# Mutating an antibody Fv against an Acetobacteraceae HMA domain

The binder covered one side of an HMA domain-containing protein from Acetobacteraceae: a helix, the loop and strand that follow it, and neighboring parts of a second helix, another strand and the N-terminus. This surface mixed charged side chains with small and hydrophobic ones.

Target sequence: MSETLVLPLTGLKCDGCVRSLTRALEASPAIETATVTLDPPQAHIIFTGPALSREDCALLIQKAGFGTV

Starting antibody Fv: VH: EVQLVQSGAEVKKPGASVKVSCKASGYTFTDYGMHWVRQAPGQGLEWIGGIAPLFDYAYYRRKFQGRVTMTADTSTSTVYMELSSLRSEDTAVYYCARADIDEVRNVKRLAYWGQGTLVTVSS VL: DVQVTQSPSSLSASVGDRVTITCRSSQSLYDPNLFFTLSWYLHKPGKAPQLLIYDTSIRASGVPDRFSGSGSGTDFTLTISSLQPEDFATYYCLQRVNAVWTFGQGTKVEIK

Predicted starting complex, target first:
């Protein structure tokens, strides 16, 4: 059973940043797929099992150097 | 070229802890998850857990929860696995393995492996 | 708790034989948001495991075409079409479900 989460992002400005955040998220054992876009600026996360909370995901994204709304 | 080089063999007594290292080179360390797998003598392969290095975030198989800790040091591109409260059945060869993803198919697999670290727990 | 069972647990074979190893999961892998994550590994004593097949049927780079994988749902098969001297080893399937990676018990392929 998979769960999903969509998080609007701030501070995301370039394709290199998109690729870097995508790879960092997908390195997580809990994440199946991360689709990061510039327009709209967001991360669409599909989990391999139970989702992390929105707050926990926001914290991980902040550790990667980006913000959430 | 991708290389995963593990620390050397360890001999420990029951009740002690062991910390095995896995130094990665040849790729962007934070782009891939690192997993630990062991094989006890006469037994099959057993997955222990994995870590996302950028986040220092780890997930463990339930039977190891509470006894295992995985950490990452991005400045040295090294992942560590520490197993505490050692028992004789923890005697095994411990491997690190990089989890690769096929970007086209978005599929994860353990493509690159370290050489293994023998941990012997004996009284 | 997903269980992954391989059969047979061991077999004896000669060079040139066709070998078939099966892997059965206690839980279906189907989910419209997930890709299948069943893979096959070869392991020899004193060496690191080696990826052979991922995503059920895709050979890893450098793996000879005598290795093939198939299956769906809960039942998966590794086939070695013509066994070579270097193929005597233990084979494992690996399934990933709910962030947990689970190996089968292994199938030891021995020389007859």
């Amino acid at each position: 059973m998979s769960e999903t989460l969509v998080l609007p992002l701030t501070g995301l400005k370039c394709d290199g940043c998109v690729r870097s955040l995508t790879r960092a998220l997908e390195a997580s054992p809990a994440i199946e797929t991360a689709t990061v876009t510039l327009d709209p600026p967001q991360a669409h996360i599909i989990f391999t099992g139970p989702a992390l909370s929105r707050e926990d995901c926001a914290l991980l994204i902040q550790k990667a150097g980006f913000g959430t709304v | 070229e991708v290389q995963l080089v593990q620390s050397g063999a360890e001999v420990k007594k029951p009740g002690a802890s062991v910390k095995v290292s896995c130094k990665a080179s040849g790729y962007t360390f934070t782009d891939y998850g690192m997993h630990w797998v062991r094989q006890a003598p006469g037994q099959g392969l057993e997955w222990i857990g994995g870590i996302a290095p950028l986040f220092d975030y780890a997930y463990y198989r339930r039977k190891f929860q509470g006894r295992v800790t995985m950490t990452a040091d991005t400045s040295t591109s090294t992942v560590y696995m520490e197993l505490s409260s050692l028992r004789s059945e923890d005697t095994a060869v411990y491997y690190c393995a990089r989890a690769d993803i096929d970007e086209v198919r978005n599929v994860k697999r353990l493509a690159y492996w370290g050489q293994g670290t023998l941990v012997t727990v004996s009284s | 708790d997903v269980q992954v069972t391989q059969s047979p647990s061991s077999l004896s074979a000669s060079v040139g034989d066709r070998v078939t190893i099966t892997c059965r999961s206690s839980q279906s892998l189907y989910d419209p948001n997930l890709f299948f994550t069943l893979s096959w590994y070869l392991h020899k004593p004193g060496k690191a495991p080696q990826l052979l097949i991922y995503d059920t049927s895709i050979r890893a780079s450098g793996v000879p075409d005598r290795f093939s994988g198939s299956g769906s749902g809960t039942d998966f098969t590794l086939t070695i079409s013509s066994l070579q001297p270097e193929d005597f080893a233990t084979y494992y399937c690996l399934q990933r479900v709910n962030a947990v990676w689970t190996f089968g018990q292994g199938t030891k392929v021995e020389i007859k």

All structures and mutation effects came from calculation, and none was measured at the bench. Residues are numbered sequentially along each chain, not by an antibody scheme.

In the starting model, heavy CDR-H1 lay against the first helix, and CDR-H2 spanned both helices and the loop around target P29. CDR-H3 reached from target E26 to T33, while the light chain mainly faced the strands and the N-terminus.

## Light N98→H

Light N98→H, in CDR-L3, was predicted to be neutral. The asparagine had only grazed target T48, whereas histidine rested against that loop residue and hydrogen-bonded to its backbone. The closer contact brought no computed advantage, and the starting Fv remained the working design.

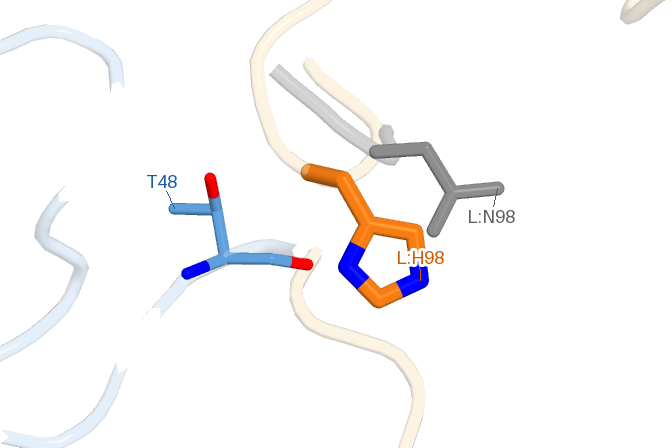
Light N98→H beside target T48, with the old side chain in gray (overlaid on the new pose), the new one in orange and the target in blue. In every panel, a dashed line is a polar contact in that particular model; the text goes by what most predictions agree on, which may be fewer bonds.

## Heavy A52→S

Predicted affinity decreased with heavy A52→S, and the mutation was dropped. This CDR-H2 alanine had sat against target A27 and S28, where the helix ends. The serine design could not be placed reliably, but a hydroxyl may be costly to bury in a spot suited to a methyl group.

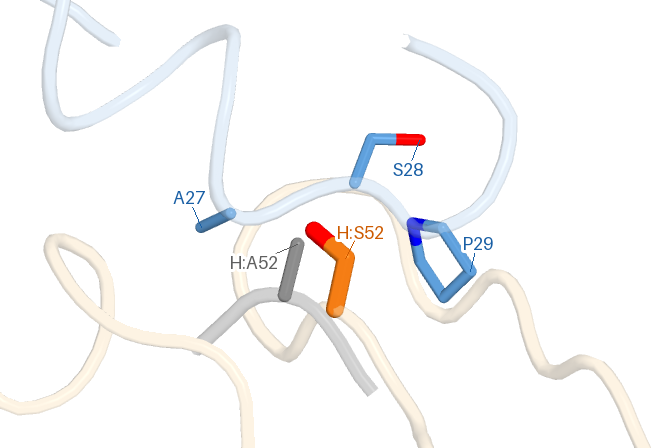
Heavy A52→S with target A27, S28 and P29.

## Light R96→I

Light R96→I, in CDR-L3, was strongly disfavored by the calculation, so arginine stayed. It had formed a salt bridge with target E32, on the strand. Isoleucine is shorter and uncharged, which makes loss of that pairing the likely cause, although the mutant gave no dependable pose.

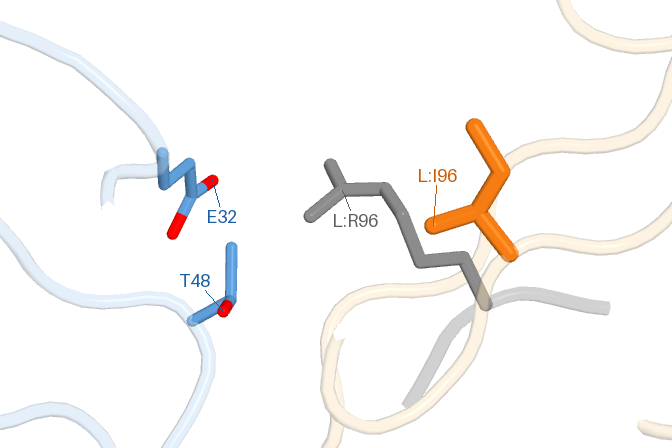
Light R96→I with target E32 and T48.

## Heavy D31→W

Computed binding went up with heavy D31→W, in CDR-H1, and this became the working design. Aspartate had lain against target R23 and formed a salt bridge with it. Tryptophan gave up the charge pair but touched both R19 and R23 of the target, plausibly because a broad aromatic ring suits arginine side chains. Elsewhere, heavy F55 gained a backbone hydrogen bond to target K63, and heavy Y57 reached target L52.

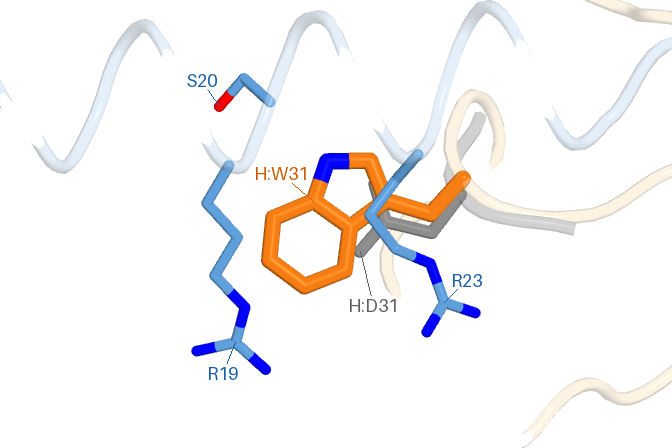
Heavy D31→W with target R19, S20 and R23.

## Heavy G33→A

By the score, heavy G33→A was inferior to the working design and was not kept. The added methyl group in CDR-H1 turned a marginal contact with target A27 into direct packing. Other contacts shifted too: the gains included a hydrogen bond from heavy Y32 to target R23, while heavy H35 left target P29, and heavy K108 and light D31 lost hydrogen bonds to the target backbone. The methyl may have nudged the Fv into a poorer seat.

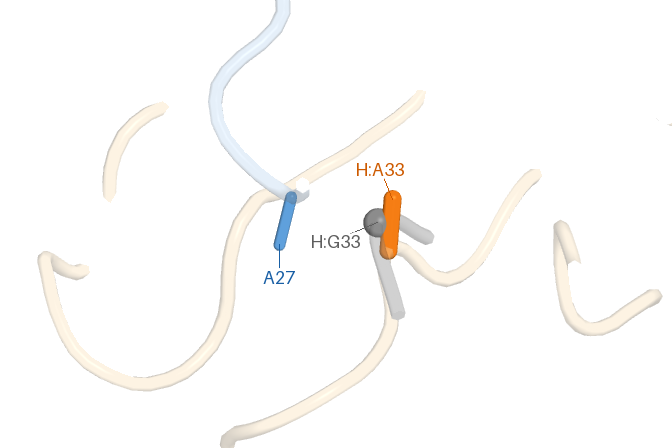
Heavy G33→A next to target A27.

## Light N33→P

Light N33→P, in CDR-L1, left predicted affinity essentially unchanged and was not adopted. Asparagine had hydrogen-bonded to target S2 and touched target I46, whereas proline made no lasting contact. Light D31 also lost its bonds to target S2. New contacts may have compensated, since light F35 settled against target S2 and T48, and heavy N106 hydrogen-bonded to target T33.

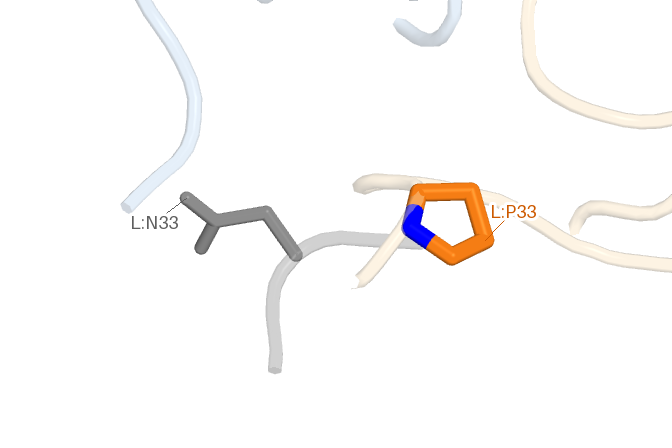
Light N33→P, with the old binder overlaid on the new pose and no target residue near enough to draw.

## Heavy N106→K

The calculation was indifferent to heavy N106→K, in CDR-H3, so asparagine stayed. Lysine preserved the packing against target T33 and exchanged a hydrogen bond to the backbone of target E32 for a salt bridge with target E26. Heavy Y57 gained contact with target A30, but losses at target S28, P29 and T48 perhaps offset the gains.

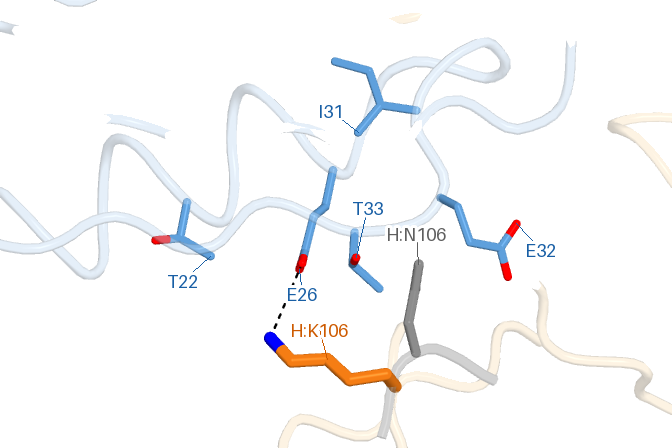
Heavy N106→K among target T22, E26, I31, E32 and T33.

## Heavy P53→I

With heavy P53→I, computed binding went down sharply, and the design was set aside. Proline had hardly reached target A27, and the mutant had no trustworthy pose, so direct contacts did not explain the result. Proline restricts the backbone and may have held CDR-H2 in the shape its neighbors needed.

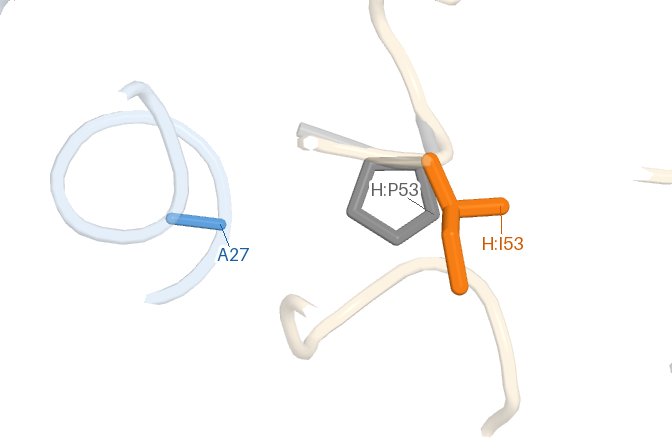
Heavy P53→I near target A27.

## Heavy G50→E

Heavy G50→E, in CDR-H2, was predicted to be beneficial and joined heavy W31 in the working design. Glycine had scarcely touched target P29, whereas glutamate packed against it. No salt bridge appeared, so its reach probably mattered more than its charge. Heavy F55 and Y57 also gained contacts along target S28 to A30, while heavy H35, A52 and L54 lost theirs with target P29, A27 and A24, respectively.

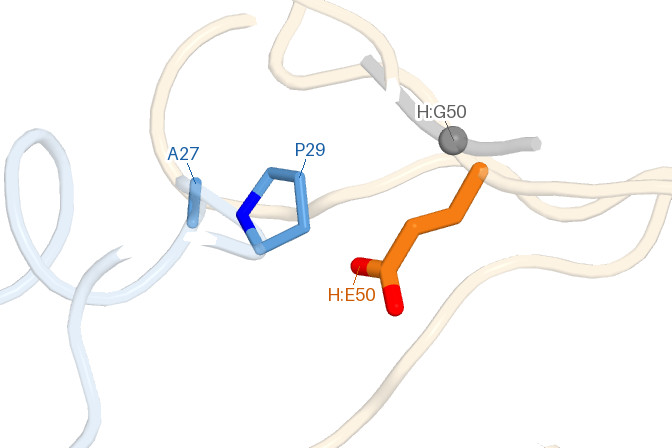
Heavy G50→E with target A27 and P29.

## Heavy N106→L

A large decrease in predicted affinity followed heavy N106→L, which was discarded. In the working design, asparagine hydrogen-bonded to target T33, but leucine found no stable partner. Since lysine had been tolerated earlier, the trouble probably lay in losing a polar group rather than in size.

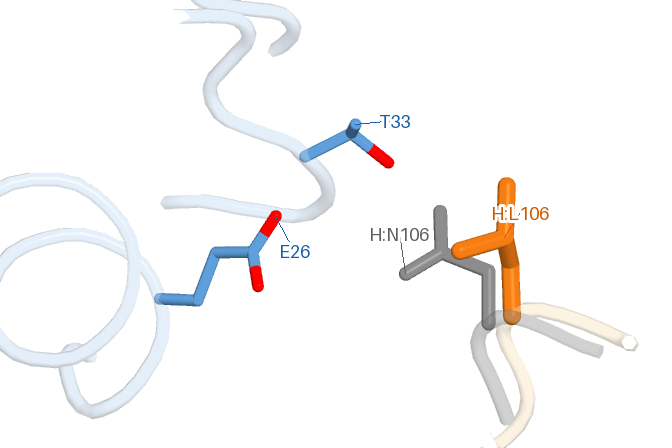
Heavy N106→L with target E26 and T33.

## Heavy A52→L

Heavy A52→L was far inferior by the score, and alanine was retained. It had rested on target S28, and no reliable pose emerged with leucine. Together with the serine result, this suggested a tight space that accepted neither added polarity nor bulk.

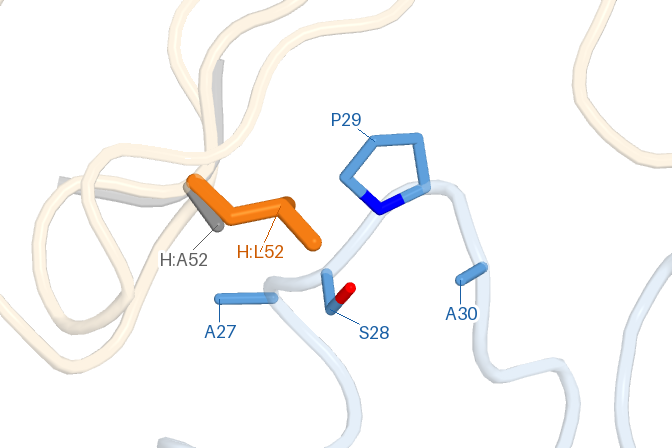
Heavy A52→L, overlaid on the earlier pose, with target A27, S28, P29 and A30.

## Light R96→N

Light R96→N was predicted to be highly deleterious and went no further. Asparagine is polar, but lacks the length and charge behind arginine's salt bridge to target E32. The mutant's pose was uncertain, though polarity alone appeared insufficient here.

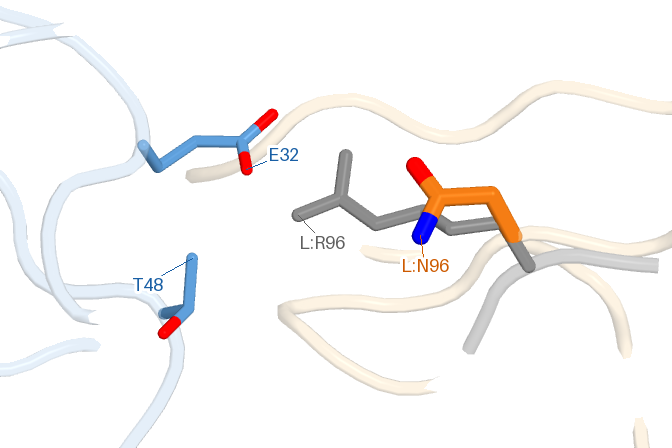
Light R96→N, overlaid on the earlier pose, with target E32 and T48.

## Light F35→Y

Computed binding fell steeply with light F35→Y, in CDR-L1, so phenylalanine stayed. Its ring had nestled against target S2, E32 and T48. Tyrosine made only a backbone hydrogen bond to target E32, and light N33 lost its bond to the backbone of target M1. The extra hydroxyl may have displaced the ring, and new packing by heavy A52 and light L34 did not make up the difference.

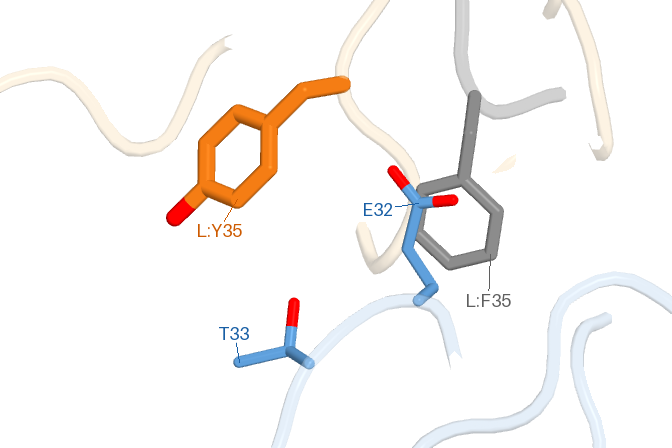
Light F35→Y with target E32 and T33, the old binder overlaid on the new pose.

## Light R96→Y

The calculation heavily disfavored light R96→Y, and the working design stood. Tyrosine offers size and a hydroxyl but cannot form a salt bridge with target E32. As with isoleucine and asparagine, the complex could not be modelled with confidence, and the missing positive charge was the simplest shared explanation.

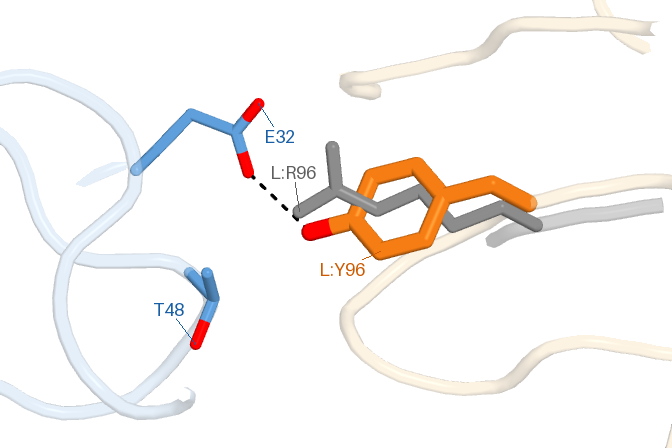
Light R96→Y with target E32 and T48.

## Heavy W31→E

Predicted affinity increased with heavy W31→E, which was carried forward. Tryptophan had lain across target R19, S20 and R23. Glutamate gave up the first but kept the other two, adding a hydrogen bond to target S20 and a salt bridge with target R23. Heavy A52 also regained target A27. Being one methylene longer than the original aspartate probably let glutamate engage both helix residues.

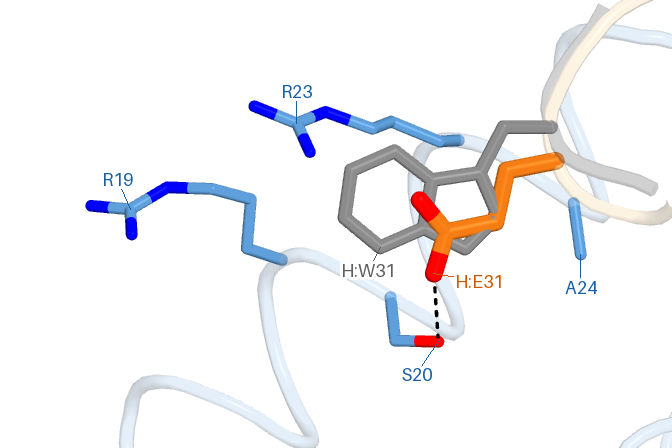
Heavy W31→E with target R19, S20, R23 and A24.

## Heavy D31→E with heavy G50→E

The best design overall differed from the start by heavy D31→E, reached by way of tryptophan, and heavy G50→E. It was far superior to the start by the score, and its interface was predicted with confidence.

Final sequence: VH: EVQLVQSGAEVKKPGASVKVSCKASGYTFTEYGMHWVRQAPGQGLEWIGEIAPLFDYAYYRRKFQGRVTMTADTSTSTVYMELSSLRSEDTAVYYCARADIDEVRNVKRLAYWGQGTLVTVSS VL: DVQVTQSPSSLSASVGDRVTITCRSSQSLYDPNLFFTLSWYLHKPGKAPQLLIYDTSIRASGVPDRFSGSGSGTDFTLTISSLQPEDFATYYCLQRVNAVWTFGQGTKVEIK

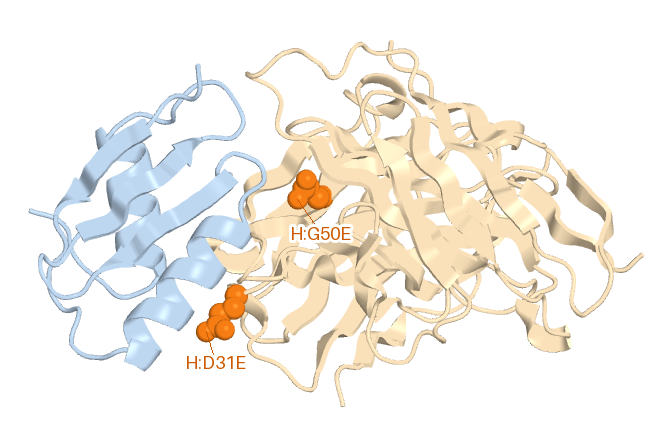
The final complex, with the target in pale blue, the binder in pale orange, and heavy E31 and E50 as orange spheres.

## What the predictions favored on this target

At the first helix, the predictions favored a side chain at heavy 31 that engaged more than target R23 alone. Glutamate did best, also bonding to target S20, while heavy E103 formed another salt bridge with target R23. Around target P29, glutamate was preferred to glycine at heavy 50, alongside the rings of heavy Y57 and Y59. Heavy L54 and F55 supplied hydrophobic packing against the helices, although neither they nor those tyrosines were varied.

Along the strand, the calculation favored a long, positive side chain at light 96 opposite target E32, phenylalanine over tyrosine at light 35, and a polar residue, asparagine or lysine, at heavy 106.

The changes to avoid were uncharged replacements for light R96, leucine at heavy 106, a hydroxyl on light F35, and bulkier or more polar residues at heavy G33, A52 and P53, near the end of the target helix. Light 33 and 98 tolerated the mutations tried, but added contact did not by itself raise predicted affinity.